# Reading the interface between a minibinder and a transcriptional regulator

The target is a transcriptional regulator, or possibly one domain of it.

Target sequence: MNNIDDRTAIELTADIVSAYVGNNPLPAAGLPDLIASVSASVRKLAGASAVKESVAQTPAVNPKRSVFPDYIVCLEDGKKFKSLKRHLSTDHGLTPDEYRAKWGLAPDYPMVAPSYSATRSALAKSSGLGRKPAVAAPAKAAKRKAKS

Starting minibinder: QYFMRVVERQARELARGSRRVARLFVEGSRRLLRVVRERAGPHPSEDTQRVLFILNHLLFKIMMTKGLEMTEETFRRVVRALEDILEDYIARNN

Backbone model:
């Protein structure tokens, strides 16, 4: 579902204008402005709906309860997937980073269900090791810059 | 193919009231089709085709109710407004 609101917005625009001209003594000269005005208003409402989808929107399921051992529930539509990355790109036009930002998810929120990852390394390694802290002291890069 | 058959049926109905109104309608419908062919290419999406039909039906209703009083200037402005909606849709979705 690419953009469910644009076609619907045009349908609504057409319905409103048709009903208005059939029920009101609007002169024909007023029609161009009426069409533009209704189209703009409907698109503003559709845009408010899209904004709700990004910020005020309620996720399809509780984000804290969206990751299960065998699947992850997509917050956009409530469907279950073993891997979200392809689904998000194909069906919603989102990268994993955009998806996480949209729903306020942690940077380490998984795109692959834990038990689906044959390496198991994706979750086990990231859980306590997000830091190679002594190494993170990336002194090497800092050392180079110190003199110049 | 199916679009122009629909347009021809609608034009015959309009012609019962005014051949001028029918001819203007056909002109407007052809302009909307041209937008699709030029902006969406030879294989427009199903949704783009549905939007074309929706806007053409709106034009038909407008011509049924206001066509007799409509100047050619007003007609062109009406069609321009519909073309703008269609062009914007195609730019965002196709």
């Amino acid at each position: 579902m690419n953009n469910i609101d644009d076609r619907t917005a045009i349908e609504l625009t057409a319905d409103i204008v048709s009903a208005y001209v059939g029920n009101n003594p609007l002169p024909a000269a007023g029609l161009p402005d009426l069409i533009a005005s209704v189209s703009a208003s409907v698109r503003k409402l559709a845009g408010a709906s899209a904004v709700k989808e990004s910020v005020a929107q309620t996720p399809a399921v509780n984000p804290k309860r969206s990751v299960f051992p065998d699947y992850i529930v997509c917050l956009e539509d409530g469907k279950k997937f073993k891997s979200l990355k392809r689904h998000l790109s194909t069906d919603h036009g989102l990268t994993p980073d955009e998806y996480r930002a949209k729903w306020g998810l942690a940077p380490d929120y998984p795109m692959v269900a834990p038990s689906y990852s044959a390496t198991r390394s994706a979750l086990a390694k990231s859980s306590g090791l997000g830091r190679k802290p002594a190494v993170a002291a990336p002194a090497k890069a800092a050392k180079r810059k110190a003199k110049s | 193919q199916y679009f122009m058959r629909v347009v021809e049926r609608q034009a015959r109905e309009l012609a019962r009231g005014s051949r001028r109104v029918a001819r203007l309608f056909v002109e407007g419908s052809r302009r909307l089709l041209r937008v699709v062919r030029e902006r969406a290419g030879p294989h427009p999406s199903e949704d783009t085709q549905r939007v074309l039909f929706i806007l053409n039906h709106l034009l038909f209703k407008i011509m049924m109710t206001k066509g007799l009083e409509m100047t050619e200037e007003t007609f062109r402005r009406v069609v321009r407004a519909l073309e703008d909606i269609l062009e914007d849709y195609i730019a965002r979705n196709n």

All structures and outcomes here are computed predictions, not laboratory measurements.

## The central patch and its flanks

What happens when binder Leu58 becomes Arg? The mutant ranks far worse than the starting design, which remains the parent sequence. Leu58, on the binder's third helix, rests against target Ala14 and Val17, whereas the mutant cannot be placed reliably on the target. Burying a charge against these small nonpolar side chains is probably too costly.

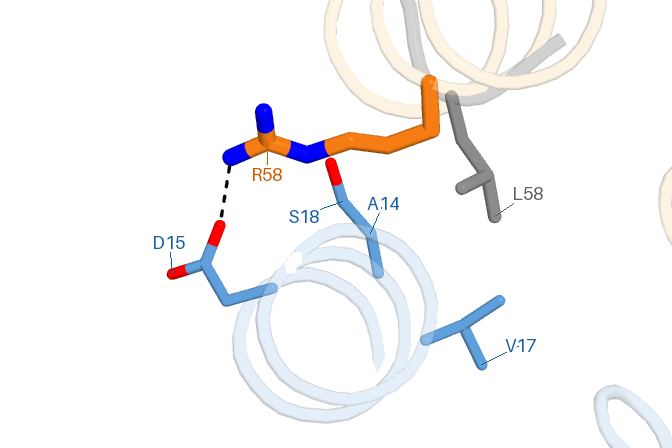
Binder Leu58 to Arg beside target Ala14 and Val17, with the old side chain gray, the new one orange and target residues blue. Throughout, dashed lines are the polar contacts of just the one model drawn; the text counts only contacts that most of the models share.

How do Arg50 to Tyr, Lys66 to Ile and Arg92 to Asp fare together? Predicted affinity decreases. Tyr50 removes a positive charge near target Arg7 and hydrogen bonds to target Glu11. However, Ile66 loses lysine's hydrogen bond to the backbone of target Leu26, and binder Glu69 lets go of target Ala28. Asp92 faces target Asp6 with a like charge where there was a salt bridge, and pairs with target Arg43 in place of binder Asp88. The blame could be shared.

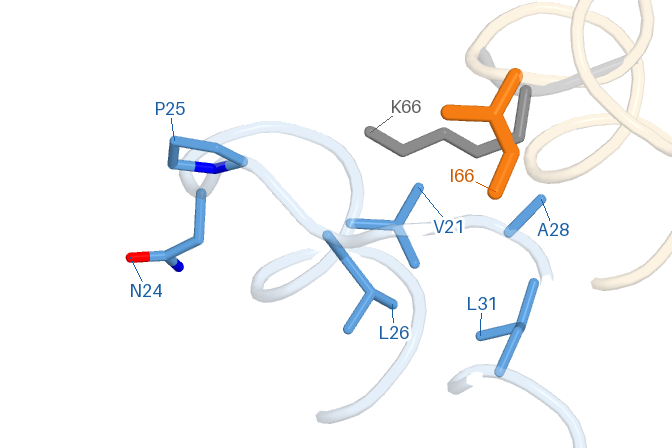
Binder Lys66 to Ile near target Leu26, Ala28 and Leu31.

What about Lys66 to Leu alone? The modelled interaction gets weaker. Leucine touches target Val21, Ala28 and Leu31, but the hydrogen bond to target Leu26 disappears again, as does the one from binder Glu69 to target Ala28. Extra nonpolar contact apparently cannot replace these polar links to the target's backbone.

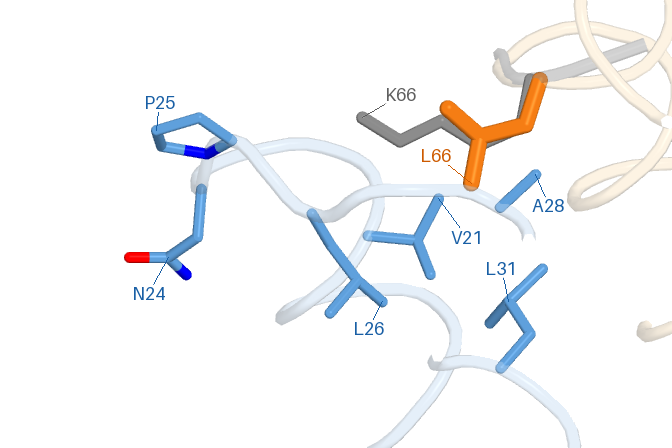
Binder Lys66 to Leu among target Val21, Leu26, Ala28 and Leu31.

On the fourth helix, what does Ala81 to Met do? The ranking hardly moves, and the mutation is not kept. Alanine meets only target Ile35, while methionine also reaches Pro32 and Ala36. Losses nearby may offset this: binder Leu82 leaves target Ile35, binder Ile85 leaves target Ser39, and the salt bridge from binder Arg77 to target Asp33 breaks.

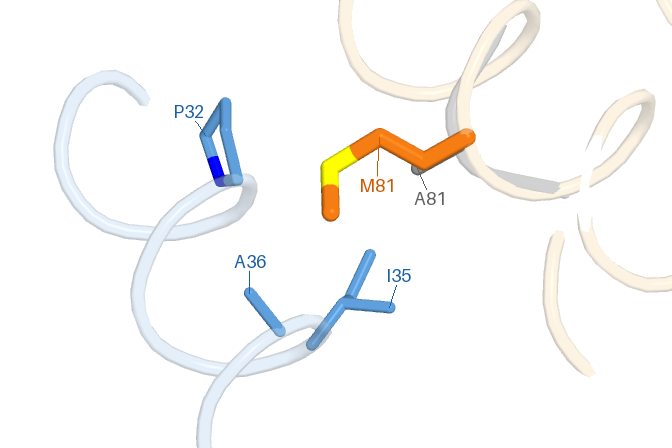
Binder Ala81 to Met by target Pro32, Ile35 and Ala36, with the old binder overlaid on the new pose.

How does the interface respond to Thr65 to Trp? Predicted affinity is about the same, so threonine stays. It only grazes target Val21, whereas tryptophan lies against both Val21 and Gly22. The contacts do not explain why the broader coverage earns nothing.

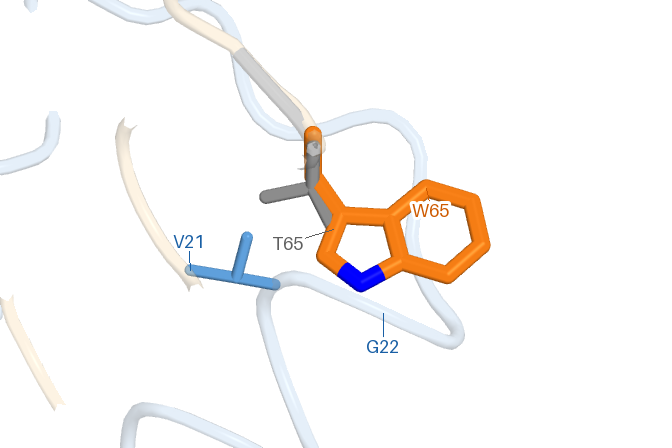
Binder Thr65 to Trp next to target Val21 and Gly22.

## Around target Arg7, Ile10 and Pro32

What comes of combining Asp47 to Gly, Thr65 to Ser and Tyr89 to Arg? The predicted effect is negative. Gly47 gives up the salt bridge with target Arg7, and Ser65, like threonine, makes little contact. Arg89 forms a salt bridge with target Asp6 and still meets Ile10, but lacks tyrosine's contact with Arg7. A looser hold on that target arginine is a plausible cause, though the mutations are not tested separately.

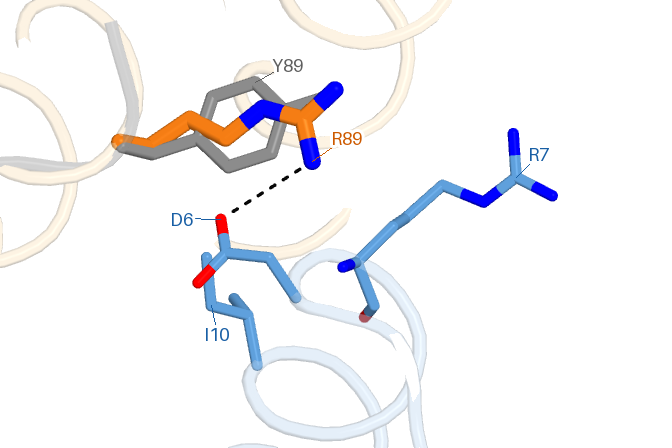
Binder Tyr89 to Arg alongside target Asp6, Arg7 and Ile10.

Where does a mutant with Val51 to Phe, Ile54 to Glu and Glu69 to Arg land? It ranks far worse and has no dependable binding geometry. In the parent sequence, Val51 and Ile54 both lean on target Ile10, and Glu69 hydrogen bonds to target Ala28. Phenylalanine may crowd the interface, Glu54 may repel target Glu11, and Arg69 may disrupt the hydrogen bond.

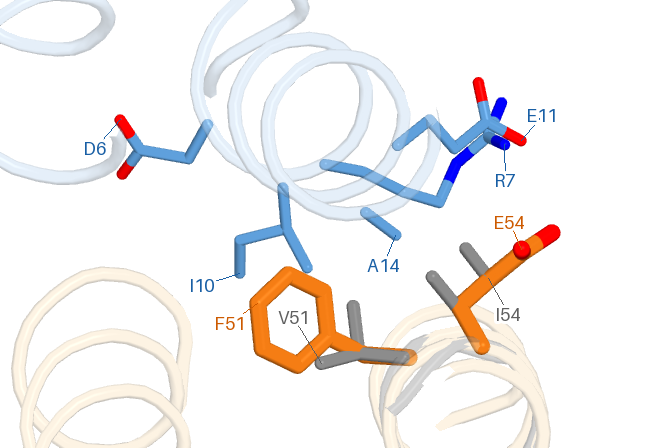
Binder Ile54 to Glu and Val51 to Phe near target Arg7, Ile10 and Glu11, overlaid on the parent's pose.

Does Arg77 to Val change anything? Predicted affinity falls. Valine keeps the contact with target Pro32 but cannot make arginine's salt bridge to Asp33, and binder Ala81 slips off target Ile35. A short nonpolar side chain seems a poor match here.

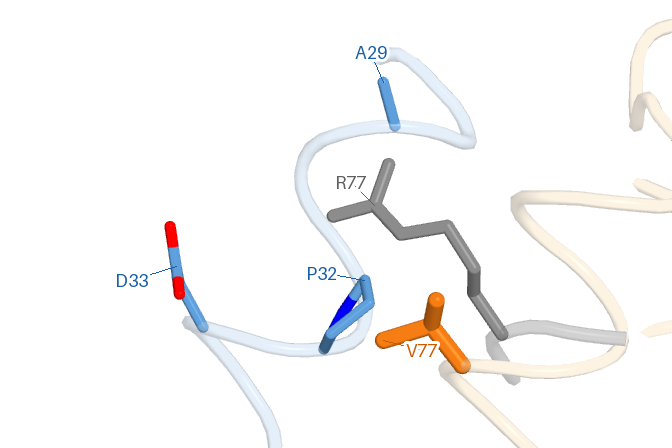
Binder Arg77 to Val beside target Pro32 and Asp33.

What if Val51 to Tyr, Glu69 to Trp and Val78 to Leu arrive together? The modelled interaction gets much weaker, and no trustworthy complex emerges. Originally, Val51 sits against target Arg7 and Ile10, Glu69 against target Ala28, and Val78 against target Pro32. Every replacement is larger, which suggests crowding without revealing where.

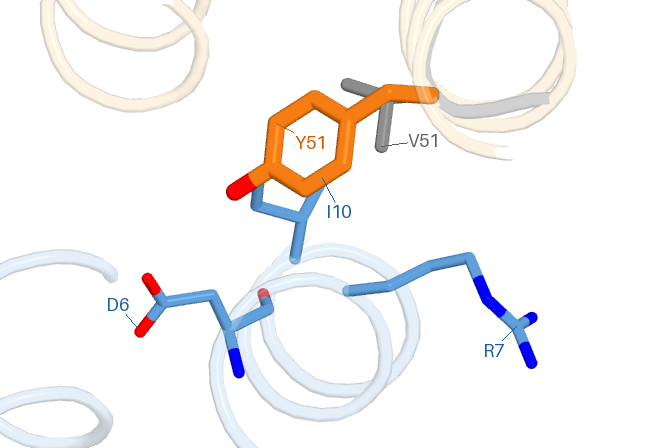
Binder Val51 to Tyr near target Asp6, Arg7 and Ile10, overlaid on the parent's pose.

## Along the binder's third and fourth helices

What is the effect of Ile62 to Leu? Predicted affinity increases greatly, and this mutant becomes the parent sequence. Isoleucine only brushes target Leu31 and Ile35. Leucine settles against target Val21 and Leu31, and binder Val78 now reaches Leu31 too. The side chains are isomers, so shape is the likely reason: branching farther from the backbone may fit this nonpolar patch more closely.

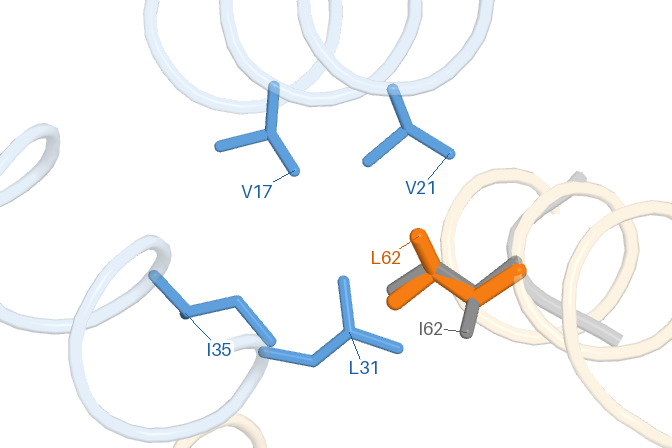
Binder Ile62 to Leu among target Val17, Val21, Leu31 and Ile35.

How does this parent take Gln49 to Met, Arg50 to Ala and Ile54 to Thr? The mutant ranks worse. Position 49 has no lasting target contact either way, and Ala50 still touches target Arg7 without the like charge. Thr54 keeps target Glu11 but loses Ile10, so reduced nonpolar packing may contribute, though no mutation is isolated.

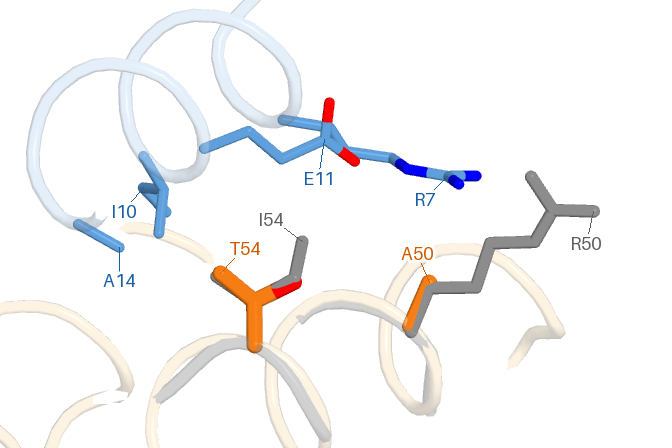
Binder Ile54 to Thr and Arg50 to Ala by target Arg7, Ile10 and Glu11.

And Thr74 to Leu? Its predicted effect is negative. Threonine contacts target Ala28, while leucine extends to Ala29 and Pro32 as well. These contacts leave the decline unexplained, and show that touching more of the target need not help.

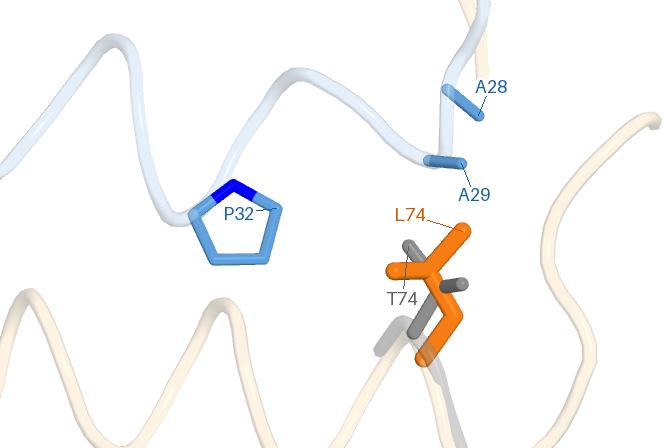
Binder Thr74 to Leu near target Ala28, Ala29 and Pro32, with the old binder overlaid on the new pose.

What do Gln1 to Ser, Thr65 to Ile and Arg77 to Glu do as a set? The modelled interaction gets stronger, and all three enter the parent sequence. Position 1 makes no steady contact, position 65 stays on target Val21, and position 77 stays on target Pro32, while binder Leu62 loses target Leu31. Isoleucine may suit the nonpolar valine better than threonine does, but the contacts give no clear explanation and no single mutation can take the credit.

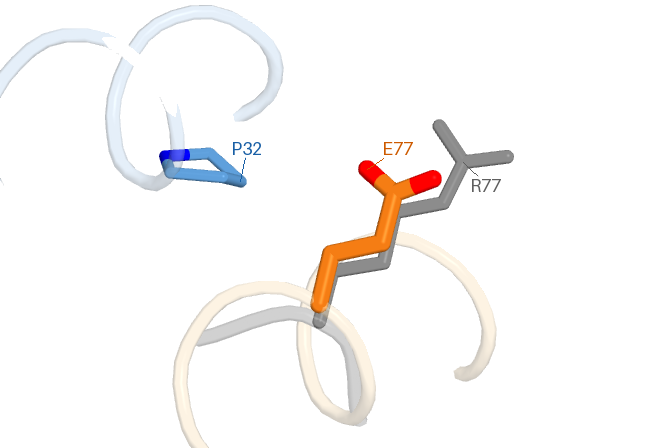
Binder Arg77 to Glu against target Pro32.

## The charged rim and the packing it surrounds

What follows from the charge reversal Arg50 to Asp? Predicted affinity is essentially unchanged, and Arg50 is retained. Aspartate replaces a like-charge pairing with a salt bridge to target Arg7. Perhaps this adds little because binder Asp47 already pairs with that arginine.

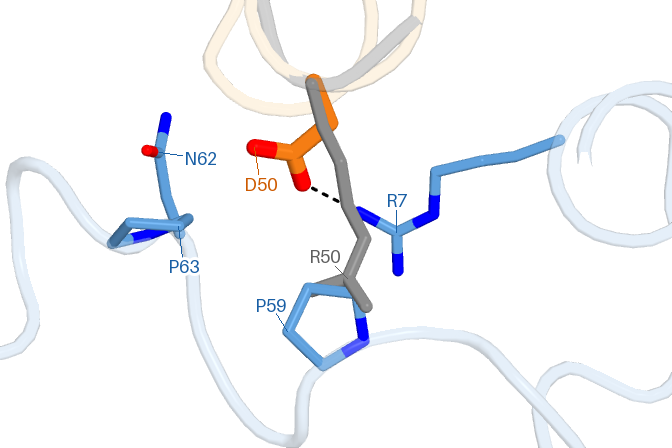
Binder Arg50 to Asp near target Arg7, with the old binder overlaid on the new pose.

How does Glu77 to Met compare? It ranks far worse. Both side chains touch target Pro32, but elsewhere binder Lys66 loses target Val21, Leu31 and its hydrogen bond to Leu26, while binder Leu68 moves onto target Ala28 and Leu31. Together with the valine result, this suggests that a charged residue at 77 helps keep the binder seated.

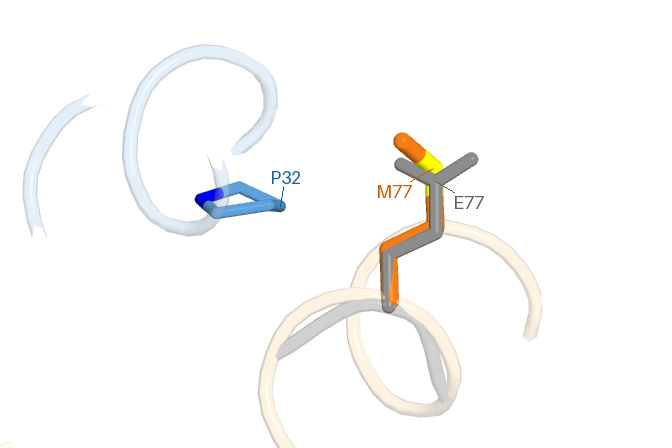
Binder Glu77 to Met beside target Pro32.

What happens with Leu62 to Trp, Ile65 to Trp and Ala81 to Ile? Predicted affinity decreases sharply, and the binder's placement becomes uncertain. In the parent sequence, Leu62 and Ile65 share target Val21, and Ala81 meets target Ile35. Trp65 and Met81 are each tolerated in the starting design, so suspicion falls on Trp62, the branched Ile81 or the combined bulk.

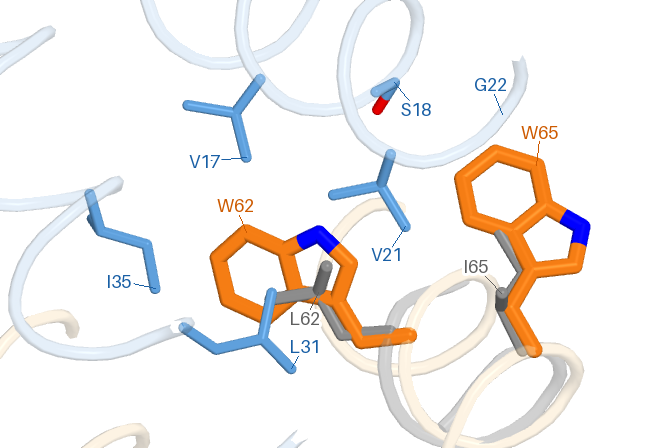
Binder Leu62 to Trp and Ile65 to Trp around target Val17, Val21, Gly22 and Leu31.

Where do Val51 to Gln, Ala91 to Glu and Arg92 to Asn leave the design? The modelled interaction weakens. Gln51 still meets target Arg7 and Ile10, but brings a polar amide to a nonpolar contact, and binder Arg50 no longer rests on Arg7. Position 91 stays off the target, while Asn92 forfeits the salt bridge with target Asp6. The mutations at 51 and 92 are the likelier causes.

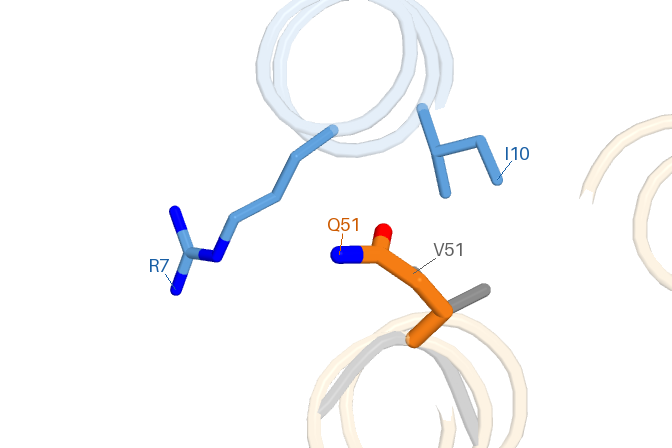
Binder Val51 to Gln next to target Arg7 and Ile10.

## The interface as a whole

The best design carries Gln1 to Ser, Ile62 to Leu, Thr65 to Ile and Arg77 to Glu. It ranks far better than the start, and its interface is predicted with confidence.

Final minibinder: SYFMRVVERQARELARGSRRVARLFVEGSRRLLRVVRERAGPHPSEDTQRVLFILNHLLFKLMMIKGLEMTEETFREVVRALEDILEDYIARNN

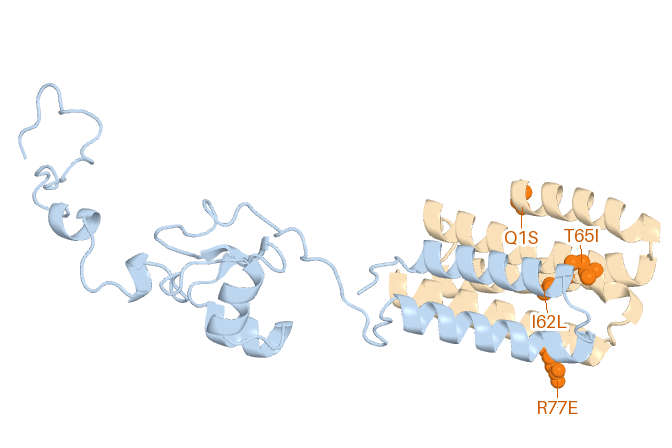
The final complex, with the target pale blue, the binder pale orange and side chains that differ from the start as orange spheres.

The predictions favor a core of moderately sized nonpolar side chains: binder Val51, Ile54 and Leu55 around target Ile10 and Glu11, Leu58 on target Ala14 and Val17, and Leu62 and Ile65 on target Val21. Leucine at 62 is the clearest single gain. Binder Val78, Ala81 and Leu82 extend this surface over target Leu31, Pro32 and Ile35.

Around that core, they favor binder Lys66 and Glu69 hydrogen bonding to the target's backbone, threonine over leucine at 74, and a charged residue at 77. Binder Asp47, Tyr89 and Arg92 also seem worth keeping opposite target Asp6 and Arg7, although that evidence comes from combined mutations. They disfavor a charge at 58, nonpolar replacements at 66 or 77, and enlarging several interface side chains at once.